Designing a minibinder against an Enterococcus heme-binding protein

The target is a heme-binding protein from Enterococcus, and the sequence used may be one domain of it. The binder is a minibinder of 88 residues. Every structure and binding effect described here is a computational prediction; none has been measured in a laboratory.

Target sequence: MLLQKDNVELEKLLQLEQELQFETFDSEIAFKIAEEIKNSVSAQNLSSVGIQIYFENKVVLHYLMVGRKESPWLARKTKTVMDSGHSSLYTFYMKAVNPTFVEWEKTDEYAICGGGFPIFQNNQLKGAICVSGLDHLADHELIIAALTKLLQKG

Starting design sequence: EKSFEELLKEFIEMLKKNGFEIKEVNKISFLENAVQIKVTYDDEEFSIQLVLYDNPLYVSDDYDESEELMKVAEEFLKKNGFKPGPQQ

Backbone model:
């Protein structure tokens, strides 16, 4: 059974997946997302991150901020989003009641932690936006903040 | 029960006792109780995040960056009855 606080977080994650969808998506949009994430990290004076955006069966952006080393976590977060149909933070909370995510956590192929978020177009999974380099909750929130700003009207 | 500020102070003191120089402590603005601590050890720079998600407390870093830093973080969490955050 999920803790009450974790169930609240899961509901927020599902709402974000519904709200933060794209009418169109291409490499230019991917570049704008990456630029916003980079700028947010810099503005907070935080250490560098890596960014990977996967769309329609290819990596359309792979960007390591100055000083960021290559790591397997961007690819693992990408696979987690694509195979689950949800954010990687969703799988982190859901492993309490979903044994599939417990099994995934034991592999070197998946990342059961925040920092990956699905690209949806009309409720169809088309890709993943991933960040790695900070605490997994911070990686996740960098993505949400960038998408909220980019898709925000007002 | 210790506040986030008391936990942060204790963690910083443990880092100093284990040979780390504290360079910066920066708030992670999207999270309520979260900081990034930038340190140096043997002229190398490292970072580690201290994040409280109610209870349990999470401490995370860039895994494989420093075994010495990870050891201090693990000791801190064990001393305070917390578990580490996920590998990431």

The starting design meets the target mainly through its strands and loops. At one end, binder E24, N26 and K38 hydrogen-bond to target N45, I28 packs against target L46, and Q36 both packs on and hydrogen-bonds to target S47. Binder F30 and L31 form a greasy patch over target L137, A138, E141, L142 and A145. In the middle, binder Q49, V51 and S60 lie along target L134 and D135, while Y53 reaches target E9 and Y93. Binder D62 forms a salt bridge with target R68. At the binder's tail, P86, Q87 and Q88 cover target W73, F92, C113 and H136.

Each variant below is compared with the running best, which at first is the starting design.

1. This variant carries four substitutions: E24Y, I28T, F30K and Y58F. E24 hydrogen-bonds to target N45, I28 packs on target L46, F30 packs on target E141, L142 and A145, and Y58 only grazes target F92 and H136. The variant is a far poorer predicted binder, so the running best is unchanged. Its modelled placement is too uncertain for new contacts to be read. One likely factor is that I28T and F30K put polar or charged groups where nonpolar side chains had packed.

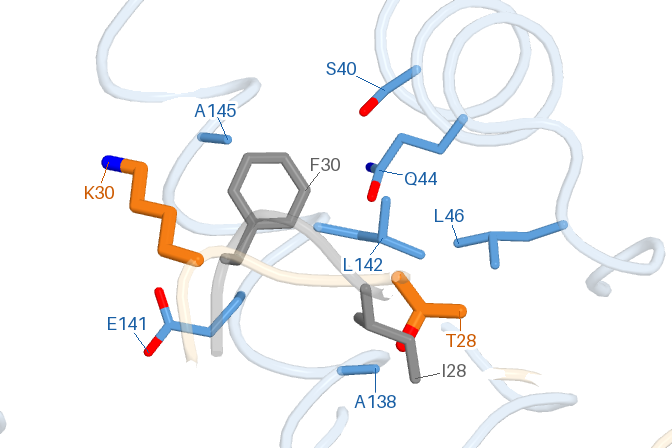
Close-up of F30K and I28T, with the variant laid onto the earlier design's pose: old side chains gray, new ones orange, and target residues, including L46, E141, L142 and A145, blue. Each close-up shows one of several predicted models, with close polar atoms joined by dashes; the text counts only contacts that most of the models share.

2. The substitutions are K27R, L31I, D62E and Q88E. K27 lightly touches target Q44 and L46, L31 packs on target L137 and A138, and D62 pairs with target R68. Q88 packs on target D135 and H136 and hydrogen-bonds to the backbone of H136, while its own backbone bonds to target W73. The variant is predicted to bind worse, and the running best stays. R27, I31 and E62 keep their predecessors' contacts. E88 gains a salt bridge with target K77 and hydrogen bonds to target S132 and the backbone of G133, but loses the earlier Q88 contacts and sits near target D139. Repulsion between those two negative charges may contribute. Binder Y53 also loses target Y93.

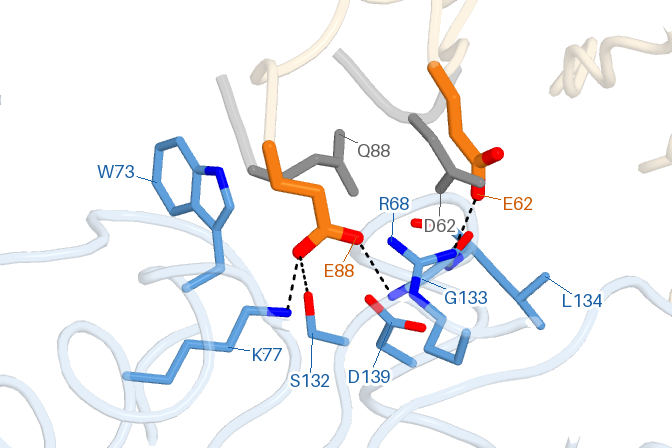
Close-up of Q88E and D62E, with target R68, K77, S132 and D139 among the residues drawn.

3. Here the substitutions are Q36Y, Q49H, E65R and Q88T. Q36 packs on target L46 and S47 and hydrogen-bonds to S47, including its backbone. Q49 packs on target L134 and hydrogen-bonds to the backbone of D135, E65 brushes target K69, and Q88 has the tail contacts described above. The predicted effect is strongly negative, and nothing is carried forward. The model offers no reliable arrangement of the new side chains. E65R places a positive charge near target K69, also positive, which may be one of several problems.

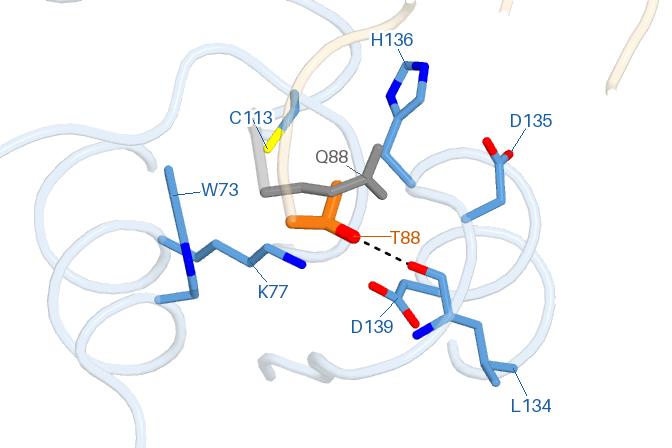
Close-up of Q88T, with target W73, D135 and H136 among the residues drawn.

4. Two substitutions are made, L31I and Q36Y. L31 packs on target L137 and A138; Q36 packs on target L46 and S47 and hydrogen-bonds to S47. This pair is predicted to weaken binding greatly, so the running best remains the starting design. Again the interface cannot be placed with confidence. L31I exchanges one nonpolar side chain for another of equal size, so the likelier culprit is Q36Y, which replaces a polar amide with a bulky aromatic ring.

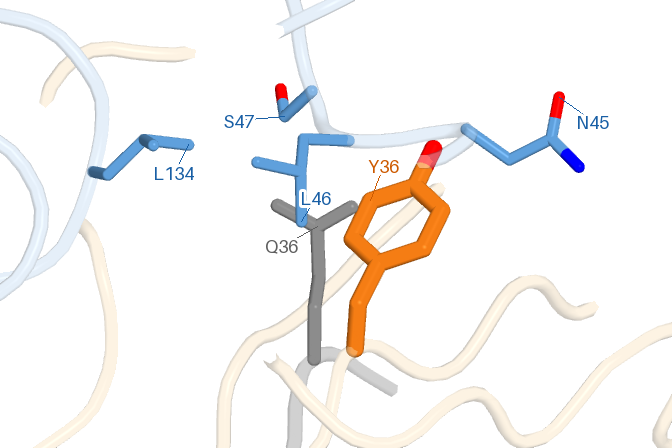
Close-up of Q36Y, with target N45, L46, S47 and L134 drawn.

5. This variant combines V51Y with D54E. V51 packs on target D135, and D54 packs on target K5. It is predicted to be highly deleterious and is not kept. No dependable contacts can be assigned. D54E preserves the negative charge, whereas V51Y adds a great deal of bulk, so a poor fit at 51 is a reasonable, unproven guess.

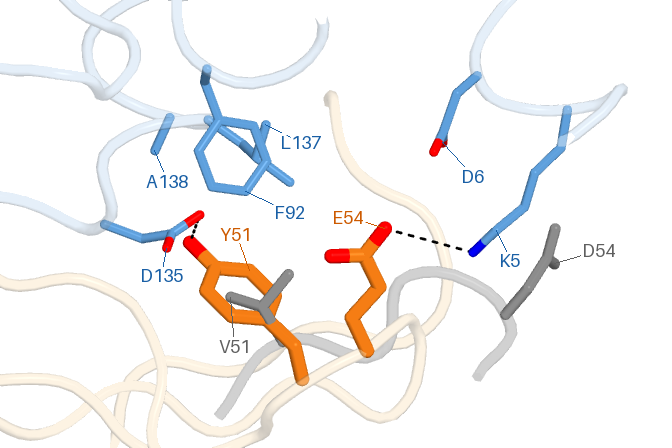
Close-up of V51Y and D54E, with target K5, D135 and L137 among the residues drawn.

6. The substitutions are Y53F and P86D. Y53 packs on target E9 and Y93, and P86 packs on target F92, C113 and H136. The result is a far poorer predicted binder, and the running best stands. F53 keeps E9 but exchanges Y93 for target L137. D86 has no lasting contact with the target, and nearby Q87 loses W73 while Q88 loses its hydrogen bond to the backbone of H136. A charged aspartate probably cannot replace proline's nonpolar packing, though Y53F may also contribute.

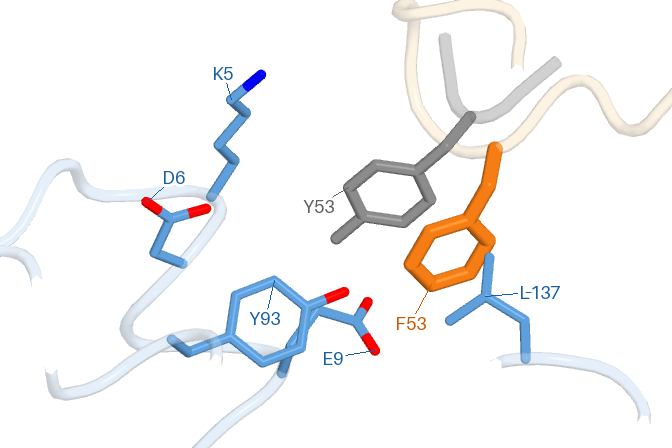
Close-up of Y53F, with target E9, Y93 and L137 among the residues drawn.

7. Four substitutions come together: F30L, L31A, S60E and D62K. F30 packs on target E141, L142 and A145, L31 on target L137 and A138, and S60 on target D135; D62 pairs with target R68. Binding is predicted to be much worse, leaving the running best as it was. The new contacts cannot be trusted. D62K sets a positive charge against positively charged R68, a plausible part of the loss.

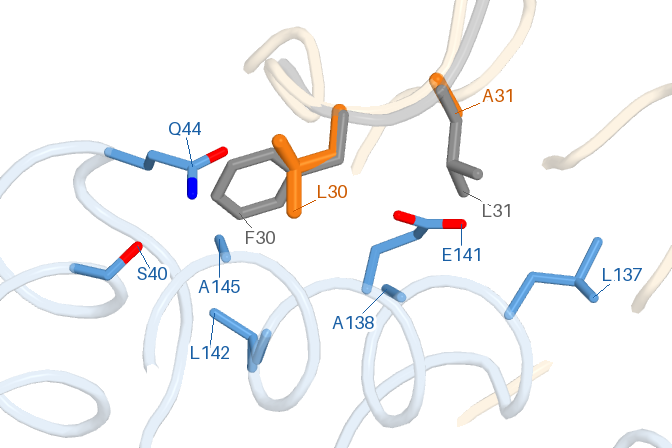
Close-up of F30L and L31A, with the variant laid onto the earlier design's pose and target L137, A138, E141 and L142 among the residues drawn.

8. K27E, V51T, S60L and Q87N make up this variant. K27 lightly touches target Q44 and L46, V51 and S60 both pack on target D135, and Q87 packs on target W73. The predicted effect is large and negative, so none of the four is retained. The model gives no clear view of the altered interface, and with changes this scattered the cause stays open.

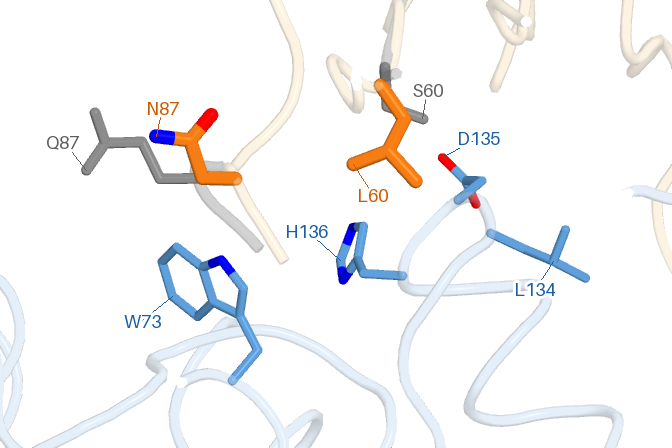
Close-up of S60L and Q87N, with target W73, L134, D135 and H136 drawn.

9. The substitutions are F30L, L31I, S47F and D62N. F30 and L31 cover the target's E141, L142, A145, L137 and A138; binder S47 hydrogen-bonds to target S47, and D62 pairs with target R68. Together they are predicted to be neutral, and the running best is not replaced. L30 keeps E141 and L142, I31 packs on L137 and E141, and F47 packs on target S47. N62 gives up the salt bridge for a hydrogen bond to the backbone of target G133, and K38 loses its bond to N45. Gains and losses may roughly cancel.

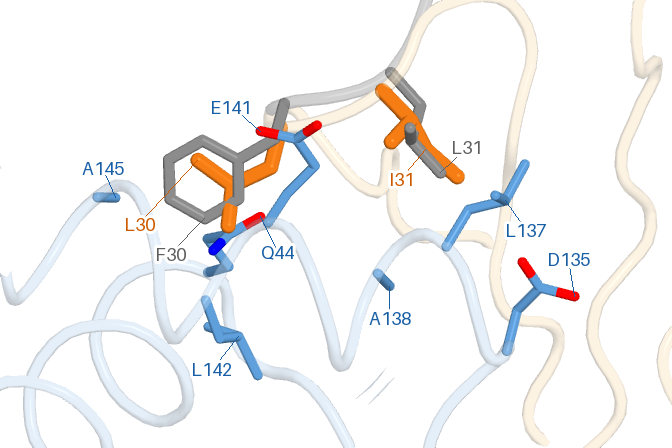
Close-up of F30L and L31I, with target L137, A138, E141 and L142 among the residues drawn.

10. This variant pairs F30V with Q87K. F30 packs on target E141, L142 and A145, and Q87 packs on target W73. It is a better predicted binder, so V30 and K87 both enter the running best. V30 packs on target A138, E141 and L142, and K87 still packs on W73, although Y53 loses Y93. Lysine's positive charge may suit the aromatic ring of W73, but the two substitutions are not separated.

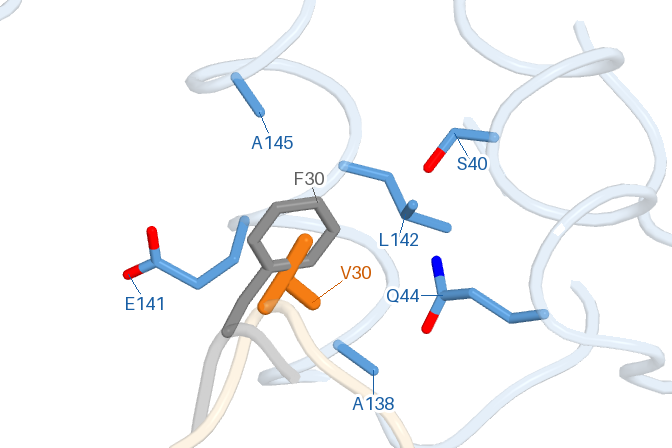
Close-up of F30V, with target A138, E141, L142 and A145 among the residues drawn.

11. N26Y and K87E are applied to the new running best. N26 hydrogen-bonds to the backbone of target N45, and K87 packs on target W73. The variant is predicted to bind worse and is set aside. Y26 packs on N45 without the hydrogen bond, K38 also loses its bond to N45, and E87 still packs on W73. The lost polar contacts at N45 are a likely factor, alongside the charge reversal at 87.

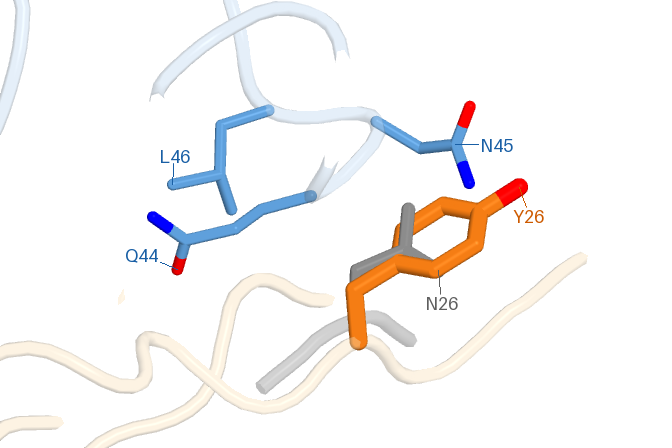
Close-up of N26Y, with target Q44, N45 and L46 drawn.

12. The substitutions are I28L and K87Q, the second restoring the starting residue. I28 packs on target L46 and K87 on target W73. This is a poorer predicted binder, and the running best keeps I28 and K87. Both new residues hold their predecessors' contacts, but V30 loses target L142 and L31 loses target E141. Slightly weaker packing around the greasy patch may explain part of the drop.

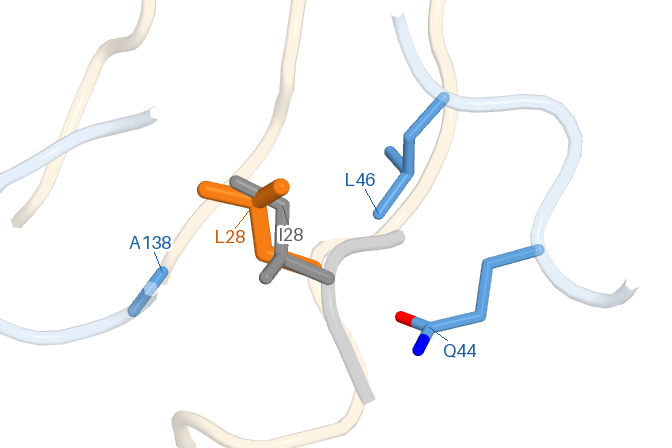
Close-up of I28L, with target Q44, L46 and A138 drawn.

13. K38E is combined with V51I. K38 hydrogen-bonds to the backbone of target N45, and V51 packs on target D135. The pair is predicted to be strongly deleterious, and neither is adopted. The new contacts are unresolved. K38E reverses a charge while V51I only adds a little nonpolar bulk, so K38E looks the more disruptive, though this is not isolated.

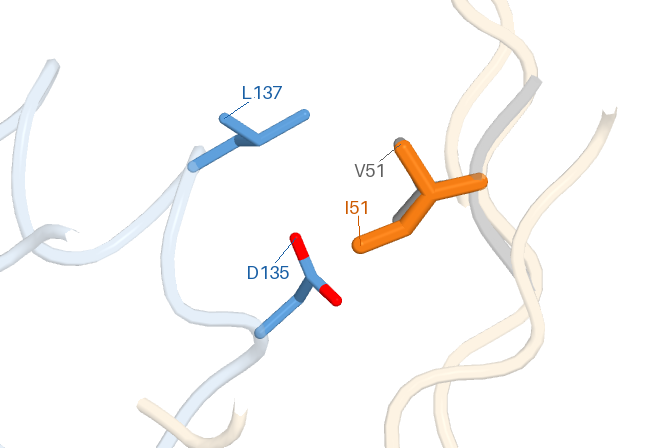
Close-up of V51I, with the variant laid onto the earlier design's pose and target D135 and L137 drawn.

14. The substitutions are D64L and, once more, K87Q. D64 has no stable contact with the target, while K87 packs on target W73. Binding is predicted to weaken, and the running best holds. L64 also finds no stable contact, Q87 still packs on W73, and Y53 regains Y93. The contacts do not explain the loss; the missing positive charge beside W73 is one possibility.

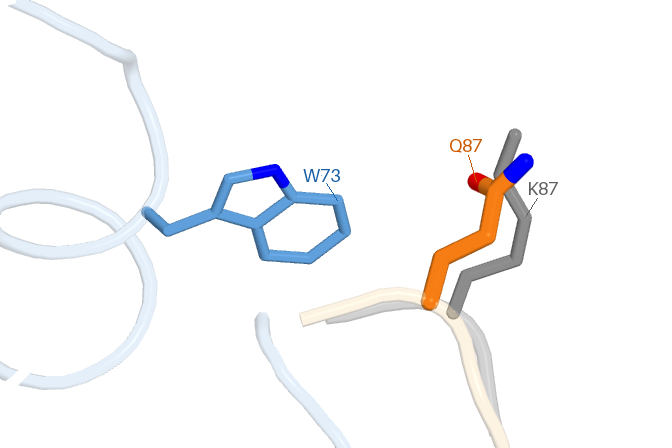
Close-up of K87Q, with target W73 drawn.

15. This variant has E24I, K27G, I28K and K87Y. In the running best, E24 and K27 make only light contact, with target N45 and with Q44 and L46 respectively; I28 packs on target L46 and K87 on target W73. It is predicted to bind far worse, and all four are dropped. No convincing pose emerges. I28K puts a charge beside nonpolar L46, which probably does not help.

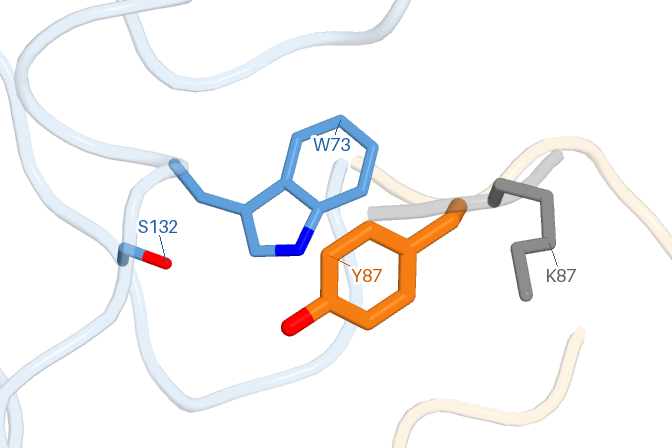
Close-up of K87Y, with the variant laid onto the earlier design's pose and target W73 and S132 drawn.

16. D54N and Q88S are the substitutions. D54 packs on target K5. Q88 packs on target C113, D135 and H136 and hydrogen-bonds to the backbone of H136, and its own backbone bonds to W73. The predicted effect is positive, and both join the running best. N54 only skims target K5 and Y93. S88 packs on C113 and H136, hydrogen-bonds to the backbone of target L134, and through its own backbone bonds to target K77 and S132. V30 loses A138. The new polar contacts at 88 are a likely source of the gain, though D54N could share it.

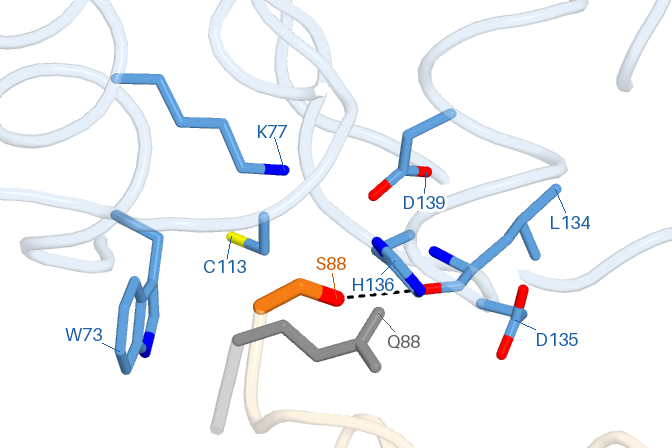
Close-up of Q88S, with target K77, C113, L134 and H136 among the residues drawn.

17. The substitutions are K17E, S29K, N55G and P56D. K17, N55 and P56 have no stable target contacts, while S29 hydrogen-bonds to target Q44 through both its side chain and its backbone. The variant is predicted to strengthen binding, and all four are carried forward. K29 keeps the backbone bond and packs on Q44, G55 grazes target K5, and Y58 now packs on target H136. D56 forms a salt bridge with K5, a plausible contributor despite nearby D6, which is also negative. E17 still touches nothing.

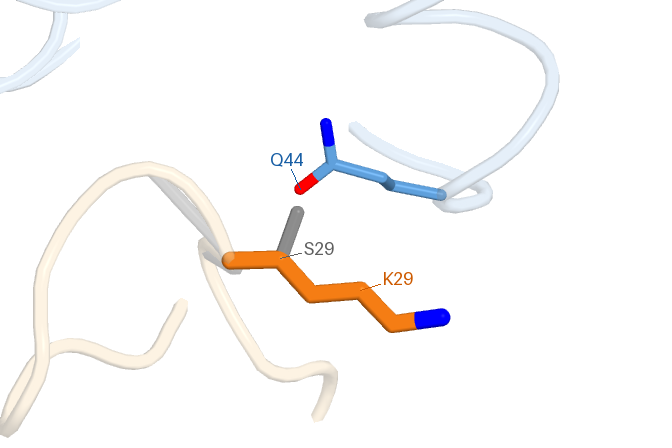
Close-up of S29K, with target Q44 drawn.

The last variant is the overall best, and it is a far better predicted binder than the starting design. It carries F30V, Q87K, D54N, Q88S, K17E, S29K, N55G and P56D, and its modelled interface is confident.

Final design sequence: EKSFEELLKEFIEMLKENGFEIKEVNKIKVLENAVQIKVTYDDEEFSIQLVLYNGDLYVSDDYDESEELMKVAEEFLKKNGFKPGPKS

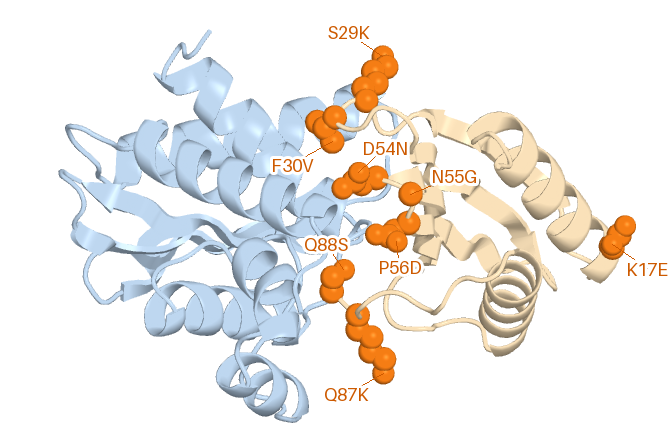
The whole final complex, with the target pale blue, the binder pale orange, and the side chains that differ from the start shown as orange spheres.

What this target wants from a binder

Near target N45, L46 and S47, the predictions favor polar side chains at binder 26, 36 and 38, with a nonpolar one at 28. Q36 has the clearest case: Q36Y fares very badly twice, once beside only the mild L31I. Isoleucine stays at 28, where threonine, leucine and lysine all appear in losing variants, always with other changes.

Over target L137, A138, E141 and L142, the predictions favor compact nonpolar side chains at 30 and 31. Valine at 30 belongs to a winning pair, and leucine there is tolerated in one combination. Lysine at 30 and alanine at 31 occur only in far poorer variants.

Beside target D135, valine at 51 is the safest choice: tyrosine, threonine and isoleucine all accompany large losses, though never alone. At 62, a negative or neutral polar residue facing target R68 looks safer than a positive one. Near target K5, a negative charge at 56 looks useful, within a group of four changes.

At the tail, the predictions favor proline at 86 against target F92, C113 and H136, lysine at 87 against target W73, and serine at 88. Glutamine and glutamate at 87 also pack on W73, yet their variants rank lower, so contact alone does not settle the matter. Glutamate at 88 brings a negative charge close to target D139 and is best avoided.